# Mutations in a minibinder against Spilomelinae odorant binding protein 11

The starting design was a 74-residue minibinder that laid two helices against a largely helical surface of its target, odorant binding protein 11 from Spilomelinae moths. All structures and outcomes described here were computed, and none was measured.

Target sequence: MQRVAIILVVWCVGFISAEKPAVRLDKQKTLDIMQSLIQCVAETNVNPEVLIKMRNGDTFPDKVDSNVHKFVNCAFVKTGYGKKNGHVKAAKMVDLFPDNVKEQMKAVVEKCDSKDGKDPNETTYLFFKCFTEESPVHVVLE

Starting design: SVAEQSRMLKAFFRLQQLLDADLKAMLAGDDSEESKEEIREKKRFNRRMARRQKRKFRRYARRNGGEQYAGFLN

Backbone model:
């Protein structure tokens, strides 16, 4: 049921993520991430219905339009967790999590960041998909 | 195509409405005036982005004929 990346998890509202322990972002980070996401929708010209589906907790399909790859890369870069080459700032991502899960999160981040797509946008999307599938915790707003 | 861009603009307005509702809920639960003002600023930002998208669409439609777009959100 749950397929959200750390950054896109801020759009999962309500009761969707009961299966995993939740990690909450503070209000200021939540507001900044919301702003970054709407900016990325405008910049990449991604179909905004994709974000509405993510907000509702819908499954994220294996095959997606290339604008979705661009959007995911934009979101990671703009929020400061992604690099322009499509890989992530691994240490910065691990720092989001409580100490009791940092080693687990480090392992997941390293595994998922080892994937290379055909370009930076696909590379970030492969990380995003891998992380949402492999993460032992779920990031929520508030 | 212009038809696709029109559907995407409508979806953008729907997204803006959902975000506005989320921000209203946060505003109602917040005691701090500094935090409330920040939430109000984010609502204004989202509305500006929606207006920017509308203008972008109008420009695109004019370049690609324009004959079919009389009155779309004007």
């Amino acid at each position: 049921m749950q397929r959200v990346a750390i950054i896109l998890v801020v759009w999962c509202v309500g009761f969707i993520s009961a299966e995993k322990p939740a990690v909450r972002l503070d209000k200021q980070k939540t507001l900044d991430i919301m702003q970054s996401l709407i900016q990325c929708v405008a910049e990449t010209n991604v179909n905004p219905e994709v974000l509405i589906k993510m907000r509702n907790g819908d499954t994220f399909p294996d095959k997606v339009d290339s604008n979705v790859h661009k959007f995911v890369n934009c979101a990671f870069v703009k929020t400061g967790y992604g690099k322009k080459n499509g890989h992530v700032k691994a240490a910065k991502m691990v720092d989001l999590f409580p100490d009791n899960v940092k080693e687990q999160m480090k392992a997941v981040v390293e595994k998922c960041d080892s994937k290379d797509g055909k370009d930076p946008n696909e590379t970030t999307y492969l990380f995003f998909k891998c992380f949402t599938e492999e993460s032992p915790v779920h990031v929520v707003l508030e | 195509s212009v038809a696709e861009q029109s559907r995407m603009l409508k979806a953008f307005f729907r997204l803006q409405q959902l975000l506005d509702a989320d921000l209203k809920a946060m505003l109602a639960g917040d005691d701090s005036e500094e935090s409330k003002e920040e939430i109000r600023e984010k609502k204004r930002f989202n509305r500006r982005m929606a207006r920017r998208q509308k203008r972008k669409f109008r420009r695109y439609a004019r370049r690609n004929g324009g004959e079919q777009y009389a009155g779309f959100l004007n």

The binder's first helix set F12, L15, L18 and L19 against a nonpolar patch formed by target I38, V41, P48, L51 and I52. Its second helix ran along target L31, Q35, I38 and A42. Salt bridges joined binder D22 to target R55 and binder D30 to target K27. Each variant was made from the running best and compared with it.

## M8R and L18N

Binder M8 lay against target N45, N47 and P48, and binder L18 against target I52. The mutations probably made no real difference to predicted affinity and were not kept. Binder R8 still reached target N47 and P48, while binder N18 had no steady partner, suggesting that the original leucine contact was dispensable.

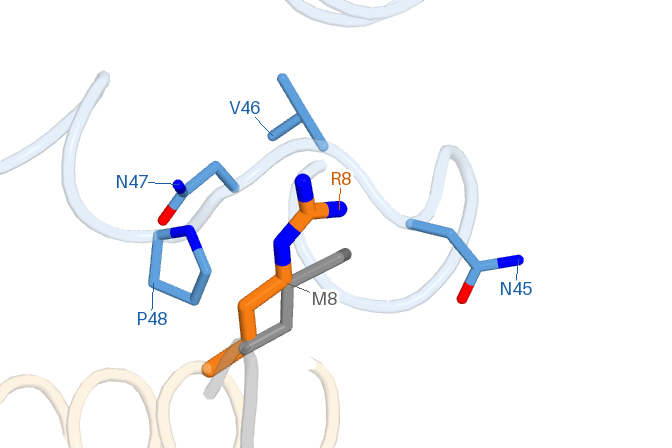
M8R near target N45, N47 and P48, with the old side chain in gray, the new one in orange and target residues in blue. Here and below, any dashes link polar atoms that lie close in one sampled model; the description keeps to bonds found in a majority of the models.

## L23Y and S35P

Binder L23 grazed target L31 and M34, and binder S35 grazed target K27. The pair amounted to a large downgrade in predicted binding, and the variant could not be placed reliably. Tyrosine may have fitted poorly, or proline, which lacks a backbone hydrogen-bond donor, may have disturbed the second helix.

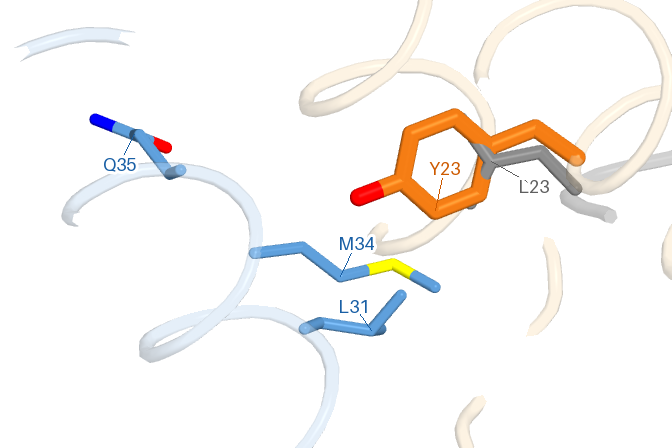
L23Y overlaid on the earlier pose, near target L31, M34 and Q35.

## A11Y, L15A and L18E

Binder A11 rested on target P48 and E49, binder L15 on target L51 and I52, and binder L18 on target I52. Modelled engagement of the target waned, and the pose shifted. Binder Y11 kept the alanine's partners, but binder A15 now met target A5 and I38, and binder E18 met target R3. Binder F12 lost target V41 and P48, and the salt bridge to target K27 broke. Adding bulk at position 11 while removing it at 15 may have unseated the helix.

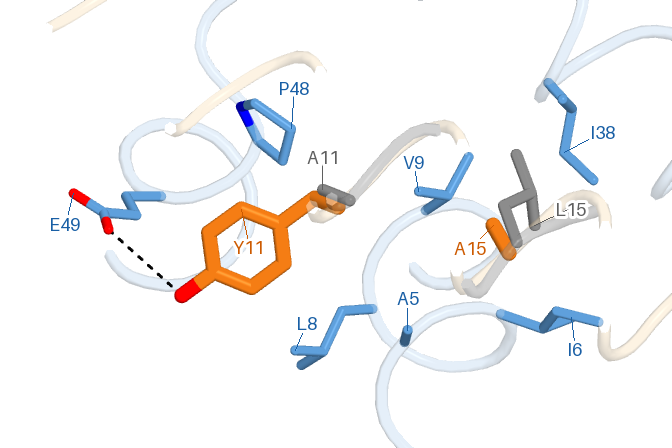
L15A and A11Y, with the old binder overlaid on the new pose, near target A5, I38, P48 and E49.

## D30Y and Q53M

Binder D30 formed a salt bridge with target K27, and binder Q53 touched target A42. The predicted effect on binding was strongly detrimental, with no dependable placement. Tyrosine cannot replace aspartate's charge, so losing the bridge was a plausible cause, although Q53M may have contributed.

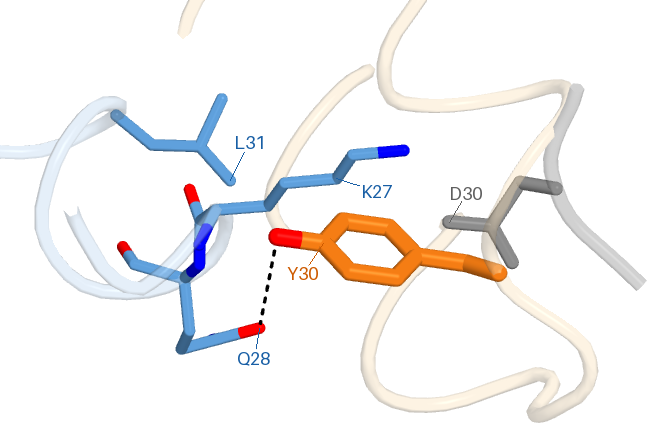
D30Y near target K27, Q28 and L31.

## Q16R and K42F

Binder Q16 had no steady partner, while binder K42 lay along target L31 and Q35 and hydrogen-bonded to the latter. Relative to the running best, the mutations seemed to leave predicted complex formation unaffected and were not kept. Binder R16 remained free, and binder F42 covered target L31, M34, Q35 and I38. The added nonpolar contact may have been offset by lost hydrogen bonds, including one from binder E38 to target Q28.

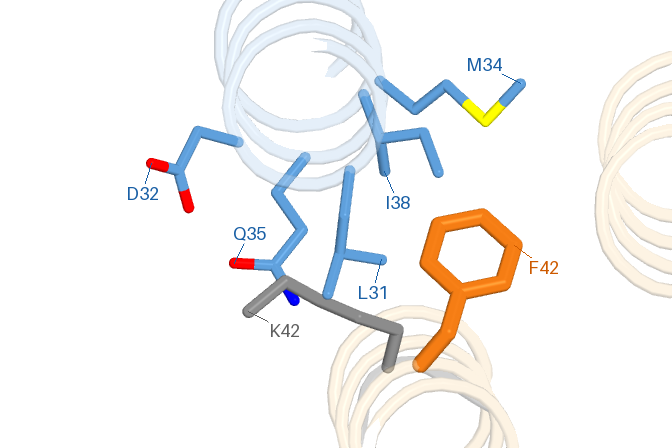
K42F near target L31, M34, Q35 and I38.

## L15R and N46D

Binder L15 sat against target L51 and I52, and binder N46 against target I38. The likely result was a large loss in predicted affinity, and the binding position became uncertain. Both mutations introduced charge beside nonpolar target residues, where shedding water would be costly.

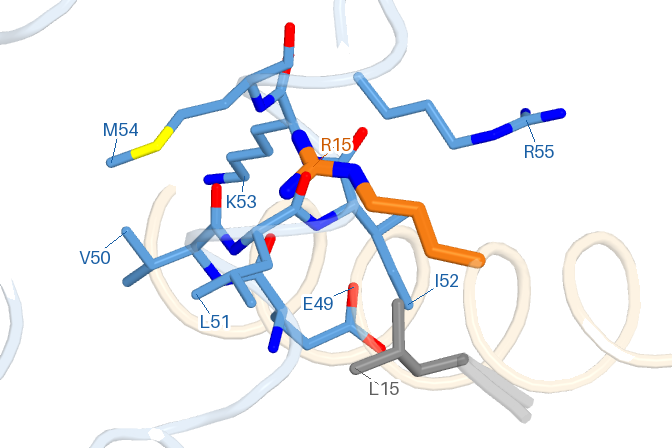
L15R overlaid on the earlier pose, near target L51, I52 and R55.

## R14A and L15E

Binder R14 only brushed target I52, whereas binder L15 rested on target L51 and I52. These mutations were a severe downgrade to modelled binding and gave no trustworthy complex. Charges of both signs at position 15 had now accompanied large losses, suggesting a need for a nonpolar residue, though neither was tested alone.

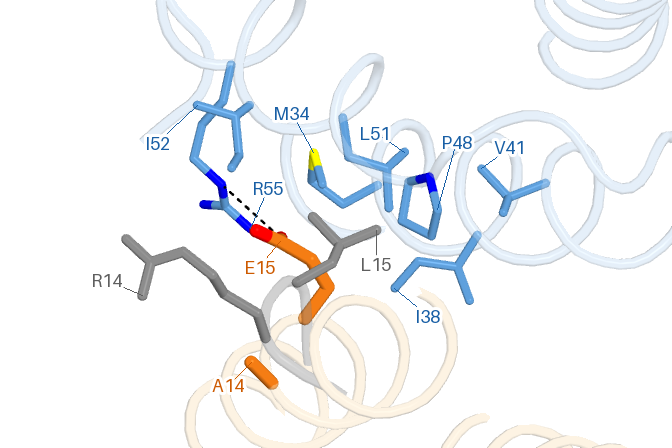
L15E and R14A near target I38, V41, L51 and I52.

## F12M, L23V and F45L

Binder F12 contacted target I38, V41 and P48, binder L23 grazed target L31 and M34, and binder F45 contacted target Q35, I38 and Q39. Predicted engagement fell sharply, and the model could not settle on a placement. All the replacements were nonpolar, so the loss may have reflected shape, particularly the removal of both aromatic rings flanking target I38.

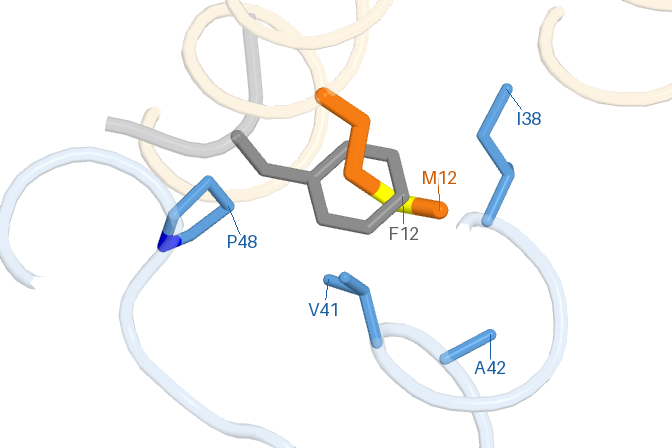
F12M near target I38, V41, A42 and P48.

## F12L, L15E and E38Y

Binder F12 and L15 together covered target I38, V41, P48, L51 and I52. Binder E38 hydrogen-bonded to target Q28, touched target L31 and lay near the like-charged target D32. The computed effect on binding was highly unfavorable, leaving no reliable pose. Shrinking one central side chain and charging another could explain this, so little could be learned about E38Y.

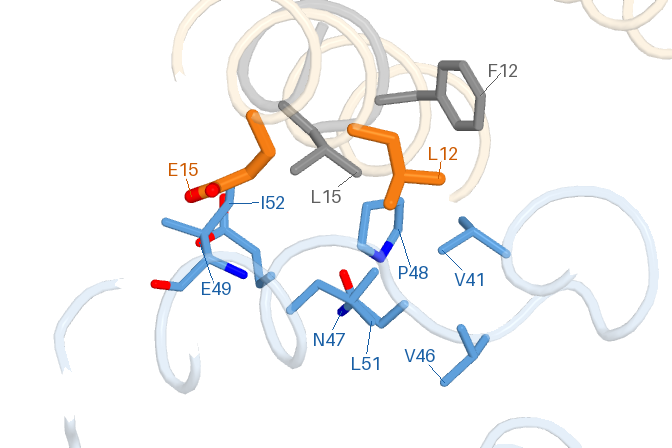
F12L and L15E overlaid on the earlier pose, near target V41, P48, L51 and I52.

## L15R, L18I and I39V

Binder L15 met target L51 and I52, binder L18 met target I52, and binder I39 met target L31. Compared with the running best, the set strongly disfavored predicted complex formation, and its placement was unresolved. L18I and I39V were conservative, which made arginine in the nonpolar patch the likeliest cause.

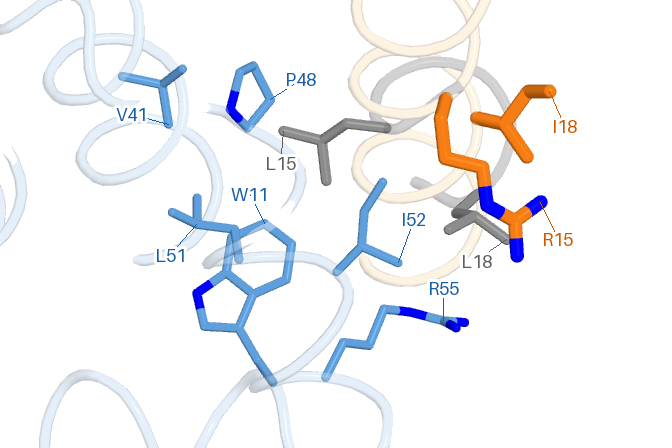
L15R and L18I overlaid on the earlier pose, near target V41, L51, I52 and R55.

## R14E, L15F and E41R

Binder R14 brushed target I52, binder L15 lay on target L51 and I52, and binder E41 had no steady partner. The variant showed a probable gain in predicted affinity and became the running best, carrying all three mutations forward. Binder F15 kept the leucine's partners and also reached target W11, L37, I38 and V41, while binder E14 and R41 made little or no contact. The larger ring probably filled the nonpolar patch more completely, although its contribution was not isolated.

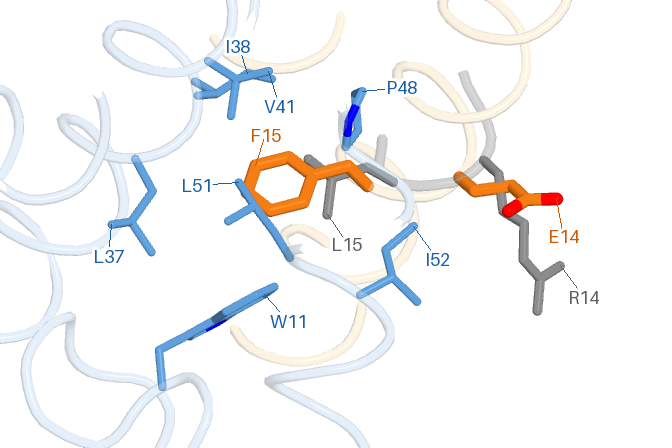
L15F and R14E near target W11, L37, I38, V41, L51 and I52.

## F12M, L18R and A25S

In the running best, binder F12 contacted target I38, V41, A42 and P48, binder L18 contacted target I52 and R55, and binder A25 grazed target L141. The mutations were a major downgrade to predicted binding, with no credible pose. Losing the ring at position 12 may again have mattered, and binder R18 could have been repelled by target R55.

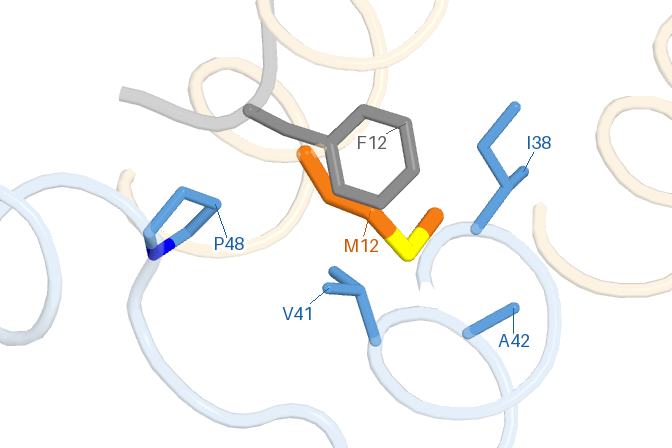
F12M near target I38, V41, A42 and P48.

## R7M, L18F and L23F

Binder R7 skimmed target E49, binder L18 lay against target I52 and R55, and binder L23 against target M34. Modelled engagement dropped steeply, and the binder could not be positioned with confidence. The new rings may have been too bulky for these sites. Valine at position 23 had also accompanied a large loss, so size alone was not an established explanation.

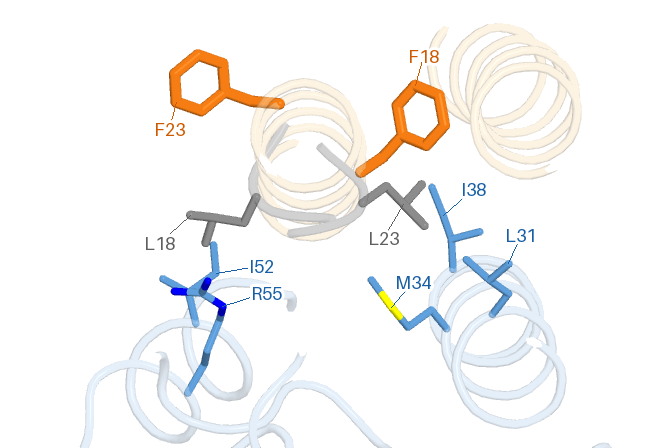
L23F and L18F overlaid on the earlier pose, near target L31, M34, I52 and R55.

## R7K and A11L

Binder R7 made glancing contact with target E49, and binder A11 sat against target P48 and E49. The predicted effect on binding was detrimental, and the pose moved. Binder K7 had no steady partner, while binder L11 additionally reached target I52. Binder F15 lost target L37 and V41, and binder D22 lost its salt bridge to target R55. As with A11Y, a larger residue at position 11 may have wedged the helix out of place.

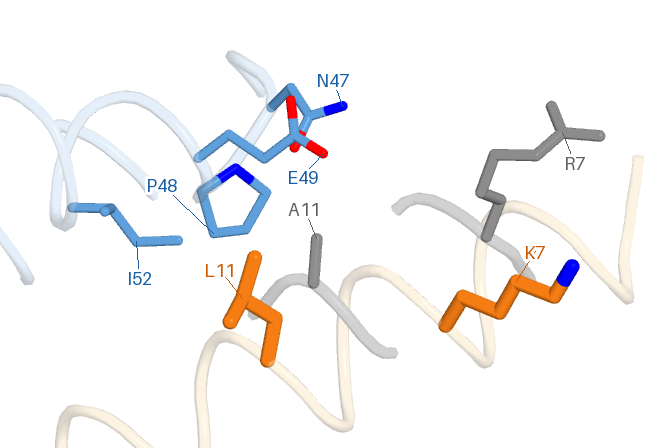
A11L and R7K near target N47, P48, E49 and I52.

## Q5R and K42L

Binder Q5 had no steady partner. Binder K42 lay along target L31 and Q35, with a hydrogen bond to the latter and a salt bridge to target D32. Relative to the running best, the pair seemed to favor predicted complex formation, and both mutations were carried forward. Binder R5 stayed free, while binder L42 exchanged the polar interactions for contact with target L31 and M34. Leucine may have suited this nonpolar surface better than lysine or phenylalanine, but each replacement was tested with a different companion mutation and background.

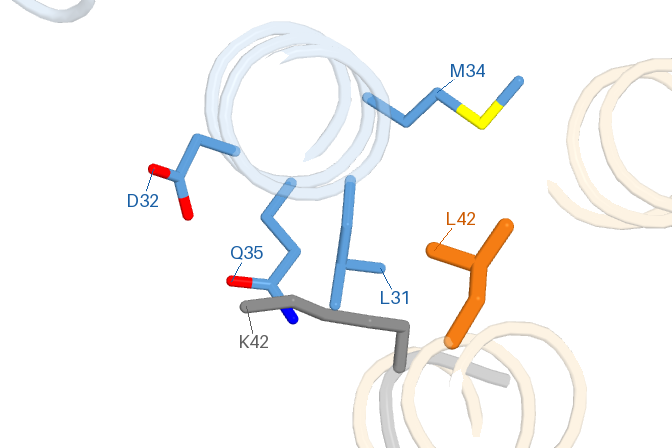
K42L near target L31, D32, M34 and Q35.

## A25R

Binder A25 had no steady target contact in the running best. The mutation probably caused a large loss in predicted affinity, and no reliable pose emerged. The contacts did not explain this, although the alanine's earlier proximity to target L141 suggested limited room for a long, charged side chain.

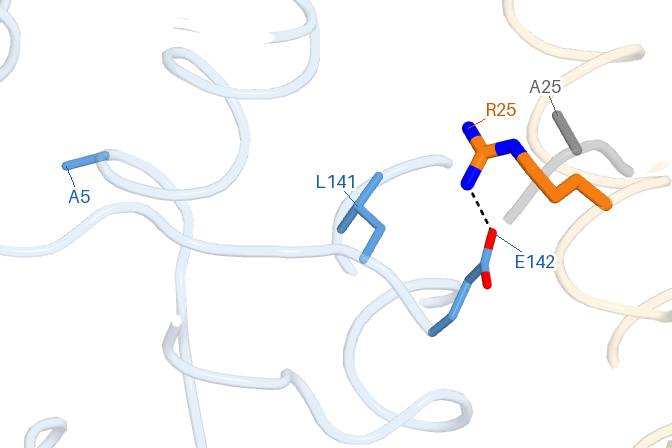
A25R near target A5, L141 and E142.

## E38L

Binder E38 lay against target K27 and L31. The mutation was an upgrade to predicted binding and was carried into a new running best. Binder L38 kept the same partners, and binder R41 gained a hydrogen bond to target Q28. The gain belonged to this mutation alone, probably because leucine matched target L31 and the hydrocarbon stem of target K27 better than a carboxylate did.

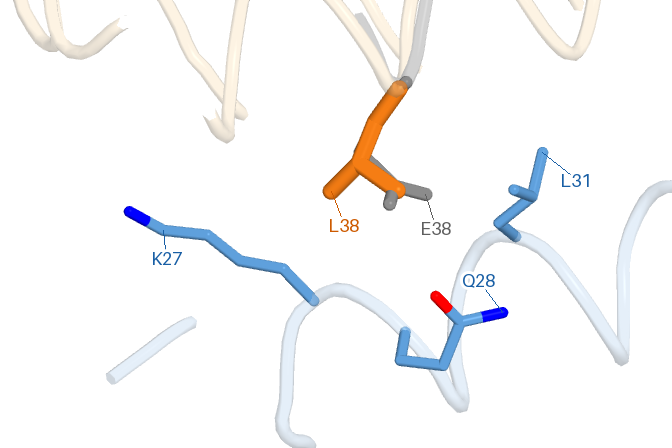
E38L near target K27, Q28 and L31.

## R41E and Q53E

Binder R41 hydrogen-bonded to target Q28 and touched target L31, while binder Q53 touched target A42. Predicted engagement persisted essentially unchanged, and the running best stood. Binder E41 lost the hydrogen bond but kept target L31, and binder E53 kept target A42. The hydrogen bond therefore seemed to contribute little.

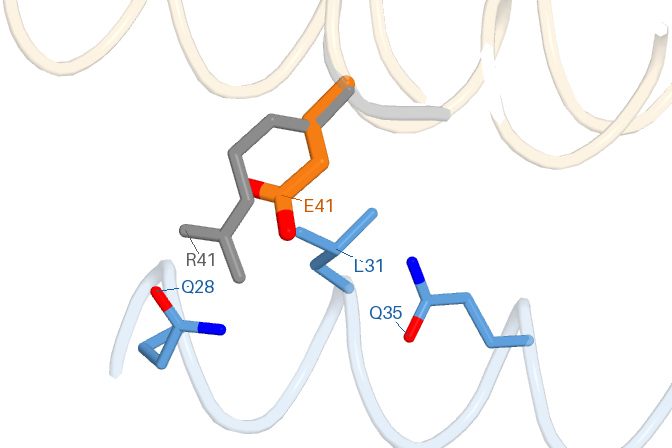
R41E near target Q28, L31 and Q35.

## The final design

The best design carried Q5R, R14E, L15F, E38L, E41R and K42L. Its interface was modelled confidently, and its predicted binding was far better than that of the starting design.

Final sequence: SVAERSRMLKAFFEFQQLLDADLKAMLAGDDSEESKELIRRLKRFNRRMARRQKRKFRRYARRNGGEQYAGFLN

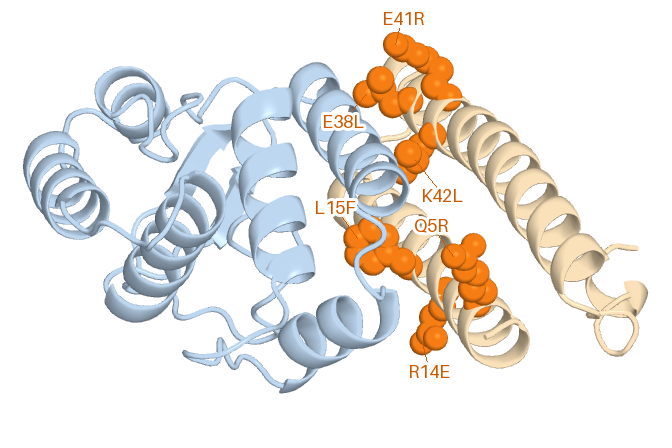
The whole final complex, with the target in pale blue, the binder in pale orange and side chains that differ from the start as orange spheres.

## What the predictions favored

The predictions favored a nonpolar core over target L37, I38, V41, L51 and I52, supplied by binder F12, F15 and L19 and flanked by binder F45. A second patch, around target L31 and M34, suited leucines at binder positions 23, 38 and 42. The favored design also retained acidic residues at binder positions 22 and 30, opposite target R55 and K27, and alanines at positions 11 and 25. Binder positions 8, 16 and 41 appeared more tolerant.

The predictions argued against charge or truncation at binder position 15, added bulk at 11, arginine at 25, and replacement of binder F12, L23 or D30. Only A25R and E38L were tested singly, so the other preferences remained inferences from combined mutations.